Substitutions in a nanobody against a Shewanella orphan protein

The target is an orphan protein from Shewanella: MSMPKKLSVLCRVEPGCLGPDGREHIEAFCNLAQQAMKHFAVDLVTWTLVPRYDKTLPEMEYSIDNKWLSRSQVSIYFNTLGQDLDTFEEVFNDKLTAFINLYLARKS

The starting binder is a nanobody, numbered sequentially along its chain: QLQLVESGGGLVQAGGSLRLSCTASGSTFVMGWFRQGPGKEREFVAYIIIDIDSTYYADSVKGRFTISRDNAKNTLYLQMNSLKSEDTAVYYCAALPADLSSALVWGKGTRVTVSS

Co-folded model of the target and the binder:
Amino acid sequence: MSMPKKLSVLCRVEPGCLGPDGREHIEAFCNLAQQAMKHFAVDLVTWTLVPRYDKTLPEMEYSIDNKWLSRSQVSIYFNTLGQDLDTFEEVFNDKLTAFINLYLARKS
Amino acid sequence: QLQLVESGGGLVQAGGSLRLSCTASGSTFVMGWFRQGPGKEREFVAYIIIDIDSTYYADSVKGRFTISRDNAKNTLYLQMNSLKSEDTAVYYCAALPADLSSALVWGKGTRVTVSS
Repeated sequence: MSMPKKLSVLCRVEPGCLGPDGREHIEAFCNLAQQAMKHFAVDLVTWTLVPRYDKTLPEMEYSIDNKWLSRSQVSIYFNTLGQDLDTFEEVFNDKLTAFINLYLARKS
Repeated sequence: QLQLVESGGGLVQAGGSLRLSCTASGSTFVMGWFRQGPGKEREFVAYIIIDIDSTYYADSVKGRFTISRDNAKNTLYLQMNSLKSEDTAVYYCAALPADLSSALVWGKGTRVTVSS
């Protein structure tokens, strides 16, 4: 009797999203966002947010038990849970964008 | 869908105090207050990150306003002290829901008028 395994989501955040000073703030932002979003879709996923310093790396990667999944495999996995991967990513990106704007607003 | 209901607005003299409330119908990971003064764009006032209780304030209200939360009532508060005429605005509660429903949800607002 094994526990259902959660999908791990690695999200890389572009420093440029934080404006011209983004590289100075990106690590603090990712630490804060990691904590703030730990309950988002918690029944489905475990989150890791890191800076995207290397633009050759994708913004989103998915794994189970440290084994990377293709986008097709992730989509099938979400469908077995009654979820849609494109919808999941759209809502996540909108929430991340909103949180970025809140983070930047604290400096005004 | 997440619902936010604000209350506590009204007319107050400069130097006075008001406490705004916002009750949420579901789980959130960020809640906060924005305001829109006459002829102005909506501006940030304060927000709280729920799980870590981290609070953030606009410079214009820092030291005068306090954001807090009652977990049992799922209610966000904004204690506004030392009110100035420039604090006159419609105050909107906003939240980032914890589920997959939407990105940012807004309340209908509560009006605060500070008379001199």

All structures and binding effects described here come from computed predictions, not from measurements.

Step 1. After D to T at position 51 and A to L at position 103, does the binder bind the target more or less avidly?

Result: Apparently neither; predicted binding looks unchanged. Binder D51 touches target K38 and hydrogen-bonds to H39, whereas T51 bonds to the backbone of target A36. Binder L103 keeps the alanine's contact with target D94 but loses K95. Elsewhere, binder F29 gains target F40 and binder L96 gains target K95, so gains and losses may cancel. The starting design remains the current lead.

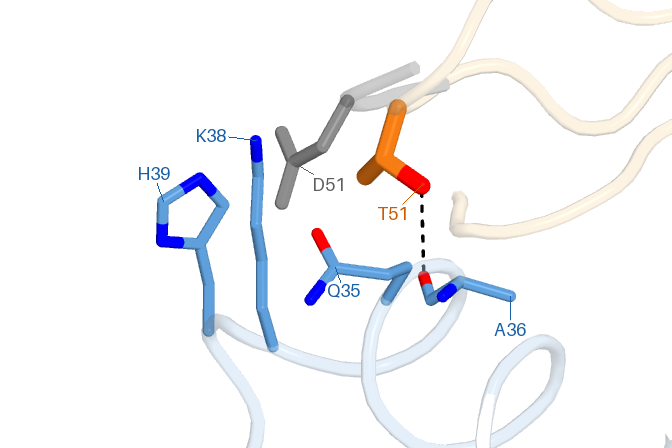
D to T at binder position 51, with the old side chain gray, the new one orange, and target Q35, A36, K38 and H39 blue. Dashes in these pictures mark polar contacts in a single prediction; the text goes by what most predictions agree on, which may be fewer bonds.

Step 2. Can the variant with L to F at position 96 out-bind the current lead?

Result: No, it is predicted to fall short. Binder L96 rests against target A98, F99 and L102, and an aromatic ring may be too bulky there. The variant cannot be placed reliably on the target, and it is dropped.

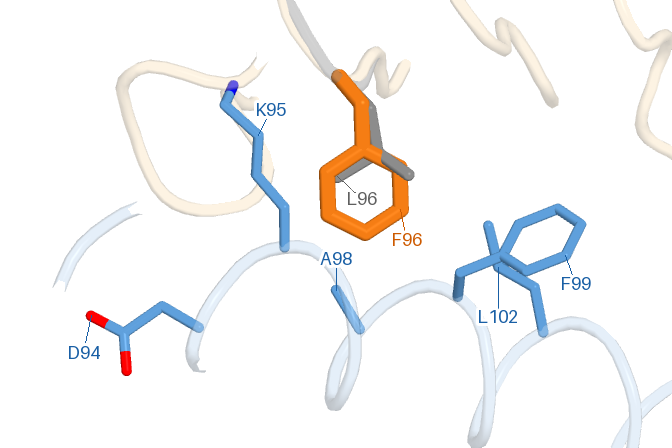
L to F at position 96, overlaid on the earlier pose beside target A98, F99 and L102.

Step 3. Could D to G at position 51 with L to I at position 96 weaken the interaction with the target?

Result: Yes, the pair is predicted to weaken it and is discarded. Glycine removes the side chain that meets target K38 and H39, while isoleucine reshapes the one facing target A98, F99 and L102. The new binding geometry is uncertain, and this step cannot separate the two effects.

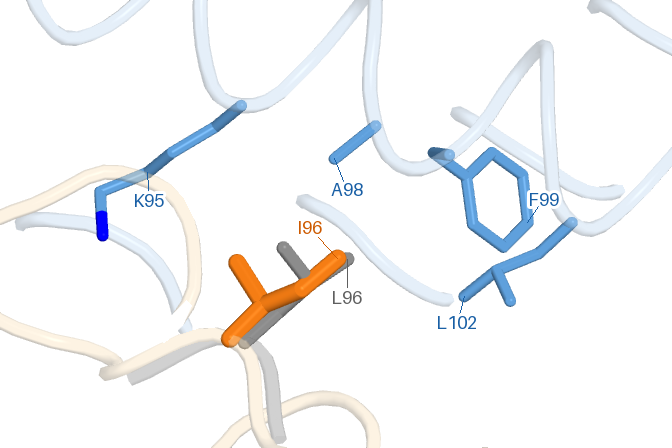
L to I at position 96, with target K95, A98, F99 and L102.

Step 4. After D to V at position 51, does the binder bind more or less avidly?

Result: Less avidly, the prediction suggests, so D51 stays. No dependable complex emerges. Valine resembles the threonine of step 1 in shape but has no hydroxyl, which hints that this position benefits from a side chain able to hydrogen-bond.

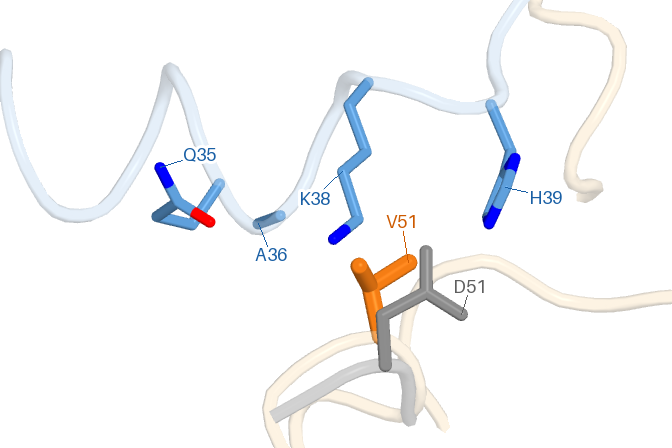
D to V at position 51, overlaid on the earlier pose near target Q35, A36, K38 and H39.

Step 5. Can the variant with L to I at position 100 out-bind the current lead?

Result: No, its modelled binding falls short, and L100 is retained. That leucine lies against target F40. Branching closer to the backbone may spoil the fit, although the isoleucine's placement is too uncertain to confirm this.

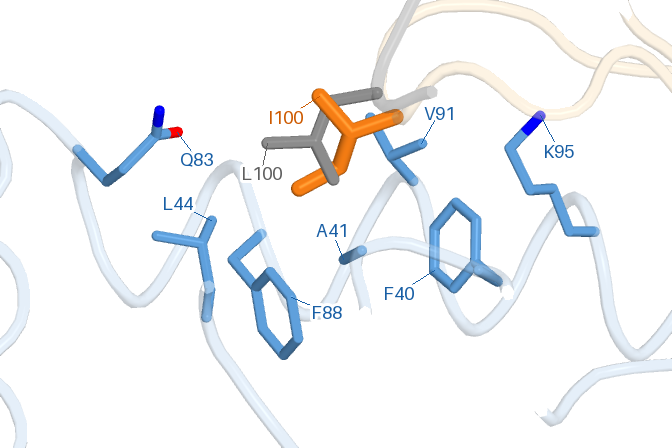
L to I at position 100, with target residues including F40, F88 and V91.

Step 6. Could Y to K at position 56 weaken the interaction?

Result: Yes, weaker binding is expected, so Y56 stays. Binder Y56 lies alongside target R106, and lysine would replace that aromatic neighbour with a second positive charge. Repulsion is plausible, but there is no trustworthy model of the new contacts.

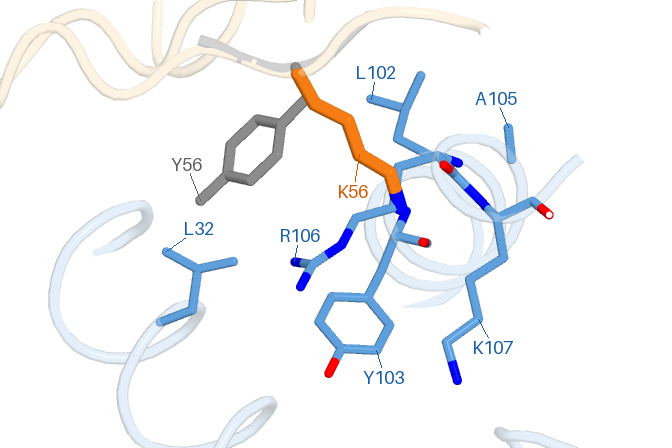
Y to K at position 56, overlaid on the earlier pose near target L32, Y103 and R106.

Step 7. After L to I at position 100 and S to Q at position 102, does the binder bind more or less avidly?

Result: Less avidly, by prediction, and neither is kept. In the current lead, L100 meets target F40 and the backbone of S102 hydrogen-bonds to target K95. The variant's contacts are unresolved. Since I100 is already unfavorable alone, the glutamine's effect is unknown.

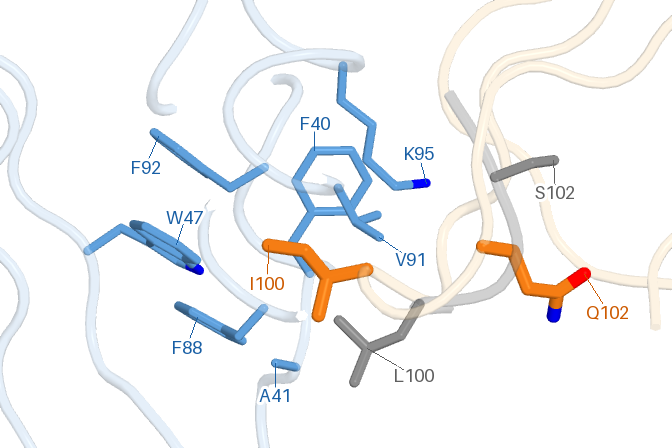
L to I at position 100 and S to Q at position 102, with target F40, F88, V91 and K95.

Step 8. Can the variant with F to W at position 29 and I to L at position 49 out-bind the current lead?

Result: No, it is computed to fall short and is set aside. Binder F29 touches target A36, M37 and K95, and binder I49 touches target L32, A36 and F99. A larger ring or a shifted branch could disturb these neighbouring patches, but without a reliable complex neither can be singled out.

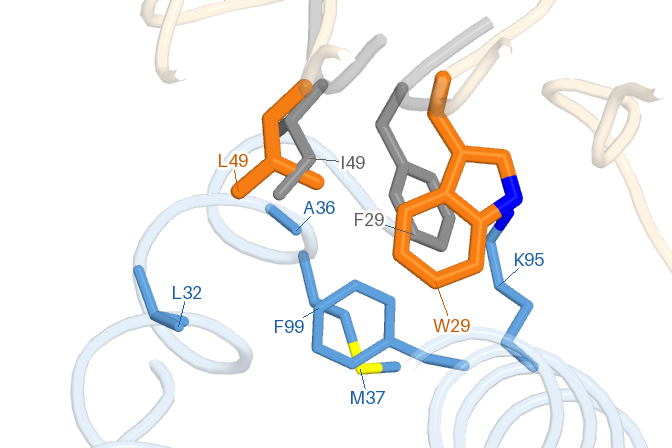
F to W at position 29 and I to L at position 49, with target L32, A36, M37, K95 and F99.

Step 9. Could I to M at position 49 weaken the interaction?

Result: Yes, the prediction is that it does, and I49 remains. How this variant docks is unclear. Methionine is hydrophobic too, but longer and more flexible, so the patch at target L32, A36 and F99 may prefer isoleucine's compact shape.

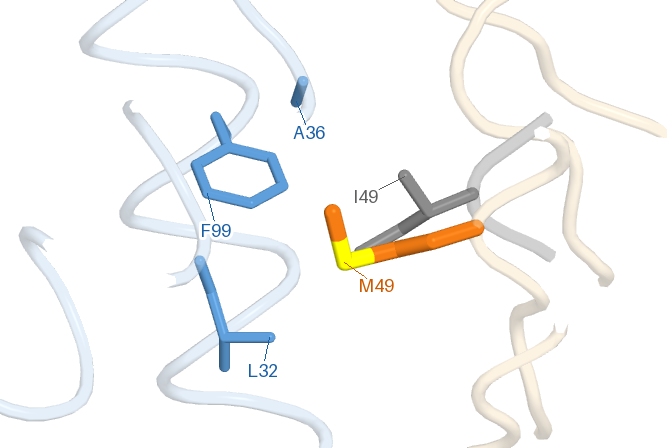
I to M at position 49, with target L32, A36 and F99.

Step 10. After P to H at position 97 and A to L at position 103, does the binder bind more or less avidly?

Result: Less avidly, as modelled, so both are dropped. The backbone of binder P97 hydrogen-bonds to target K95, and binder A103 touches target D94 and K95. The variant has no well-defined placement. Losing proline's rigidity may unsettle the loop, though a cost from L103 cannot be excluded.

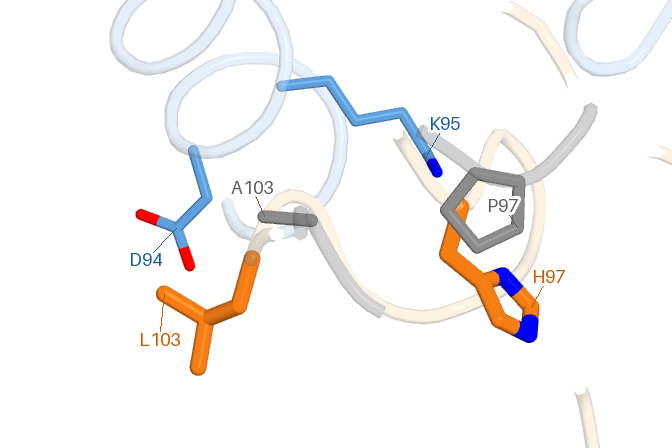
P to H at position 97 and A to L at position 103, overlaid on the earlier pose beside target D94 and K95.

Step 11. Can the variant with F to L at position 29 out-bind the current lead?

Result: Yes, it can, by a large predicted margin, and it becomes the current lead. Binder L29 keeps the contact with target M37 but trades A36 and K95 for H39 and F40. Binder L96 also gains target K95, while binder D51 loses target K38. The smaller, nonaromatic side chain probably fits this stretch of the target more comfortably.

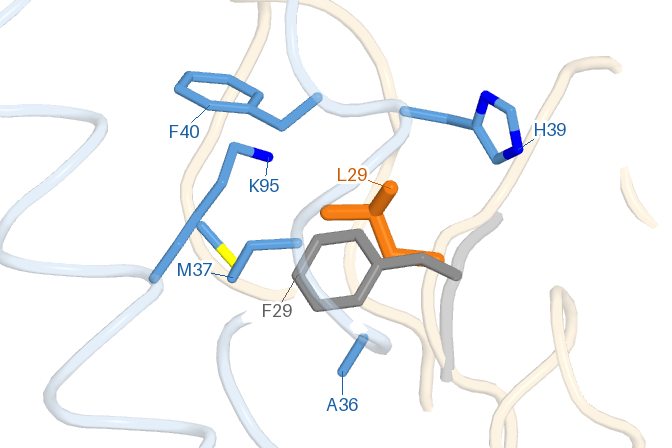
F to L at position 29, with target A36, M37, H39, F40 and K95.

Step 12. Could V to I at position 30 weaken the interaction?

Result: Unlikely; predicted binding stays similar. In the current lead, V30 touches target F99, and isoleucine reaches target L102 as well. The extra carbon seems to be accommodated without a clear benefit, and V30 is retained.

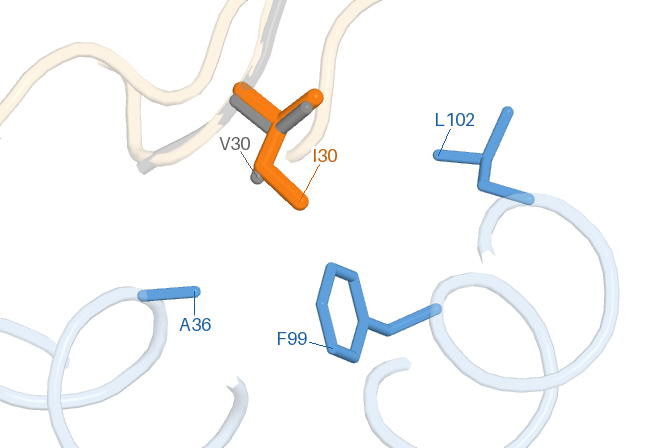
V to I at position 30, with target A36, F99 and L102.

Step 13. After L to F at position 29 and Y to S at position 47, does the binder bind more or less avidly?

Result: Far less avidly, according to the prediction, and the pair is rejected. The first substitution undoes step 11, removing the leucine that meets target M37, H39 and F40. The second takes away a ring that rests on target L102. Both may contribute, but no credible bound arrangement is available to show how.

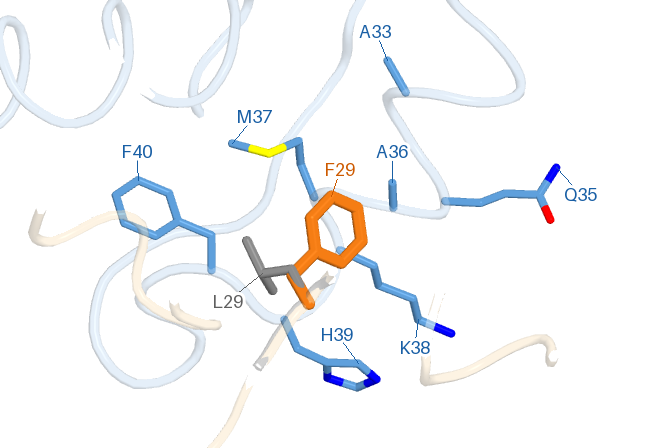
L to F at position 29, overlaid on the earlier pose near target M37, H39 and F40.

Step 14. Can the variant with A to L at position 98 out-bind the current lead?

Result: No, it is predicted to fall far short, so the alanine stays. Binder A98 shares a backbone-to-backbone hydrogen bond with target A41. Leucine loses that bond and leans on target H39, while binder L29 loses H39 and binder A103 loses target K95. Binder D51 regains target K38, apparently to little avail. The added bulk seems to displace the loop and compete with L29.

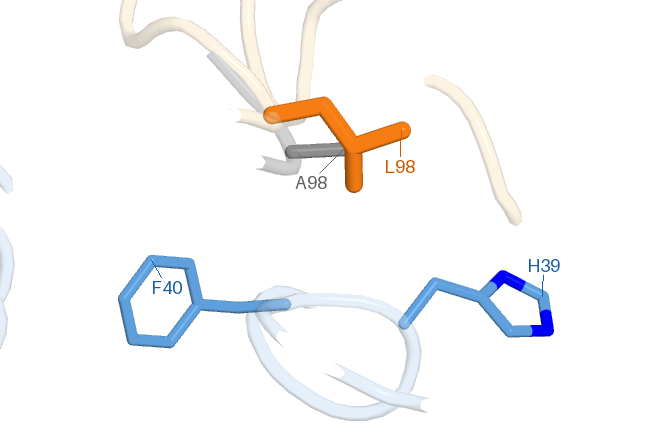
A to L at position 98, with target H39 and F40.

Step 15. Could L to I at position 96, on its own, weaken the interaction?

Result: Unlikely; it is predicted to strengthen it, and this variant becomes the current lead. Binder I96 keeps the leucine's contacts with target K95 and F99 and adds target A98, suggesting a closer fit to that helix. The loss in step 3 may therefore reflect the accompanying G51, or the F29 still present in that binder.

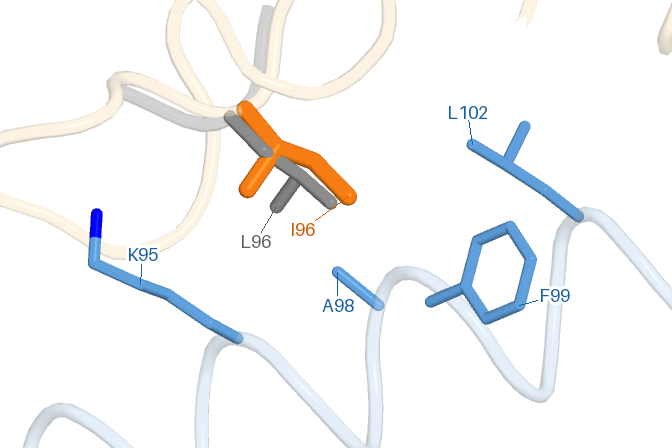
L to I at position 96, beside target K95, A98, F99 and L102.

Step 16. After I to L at position 49, does the binder bind more or less avidly?

Result: Far less avidly, the computation indicates, and I49 is kept. Both side chains touch target L32, A36 and F99, so the contacts do not explain the loss. Taken with step 9, it suggests that isoleucine's exact shape matters here.

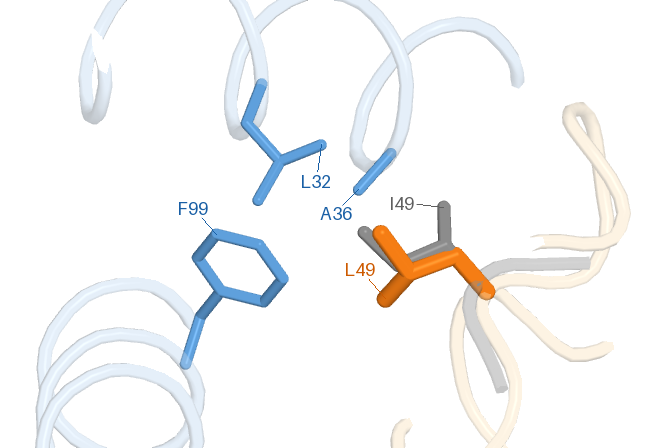
I to L at position 49, with target L32, A36 and F99.

Step 17. Can the variant with A to H at position 98 out-bind the current lead?

Result: No, it is expected to fall short and is not adopted. Binder H98 touches target H39 and hydrogen-bonds to its backbone, but the alanine's backbone bond to target A41 disappears. Both larger residues tried here lose that bond, so it probably depends on a small side chain.

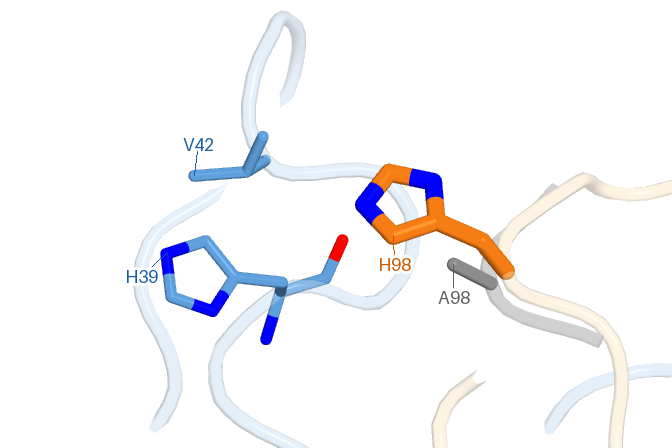
A to H at position 98, with target H39 and V42.

Step 18. Could D to S at position 51 with L to Y at position 100 weaken the interaction?

Result: Unlikely; the modelled interaction is stronger, and both substitutions enter the current lead. Before the change, binder D51 forms a salt bridge with target K38 and a hydrogen bond to H39. S51 gives these up, still touches K38, and bonds to the backbone of target Q35. Binder Y100 keeps the leucine's contacts with target F40 and F88 and extends to V91. Binder Y47 also gains target F99, and binder I96 gains target L102. The ring may cover more hydrophobic surface while serine preserves a polar link, but neither is tested alone.

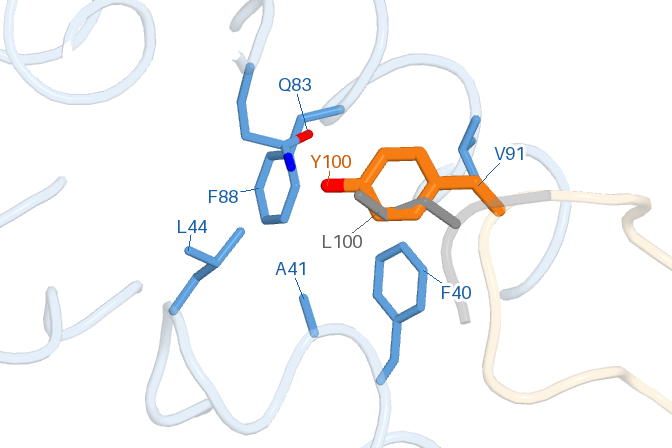
L to Y at position 100, with target residues including F40, F88 and V91.

The best design overall carries L29, S51, I96 and Y100 and is predicted to bind far better than the start, with a confidently modelled interface: QLQLVESGGGLVQAGGSLRLSCTASGSTLVMGWFRQGPGKEREFVAYIIISIDSTYYADSVKGRFTISRDNAKNTLYLQMNSLKSEDTAVYYCAAIPADYSSALVWGKGTRVTVSS

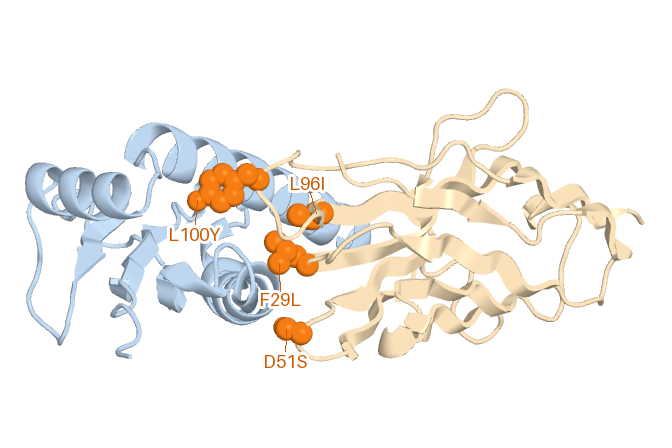
The whole final complex, with the target pale blue, the binder pale orange, and side chains that differ from the start as orange spheres.

The predictions favor a binder that covers the target's hydrophobic helical surface with precisely shaped side chains. They prefer leucine to phenylalanine at position 29, beside target H39 and F40. They favor isoleucine both at 49, against target L32, A36 and F99, and at 96, against target K95, A98, F99 and L102. Valine or isoleucine serves at 30, while binder aromatics F34, F44, Y47 and Y56 cover the region around target L102 and R106.

Tyrosine at 100, facing target F40, F88 and V91, is favored together with a small hydrogen-bonding serine at 51. The backbones of binder P97, D99 and S102 hold target K95, and position 98 in that loop does best as alanine.

The predictions argue against extra bulk at 98, phenylalanine at 96, leucine or methionine at 49, valine at 51, lysine at 56 and isoleucine at 100. Even leucine and isoleucine are not interchangeable against this target, and an added contact does not by itself mean stronger predicted binding.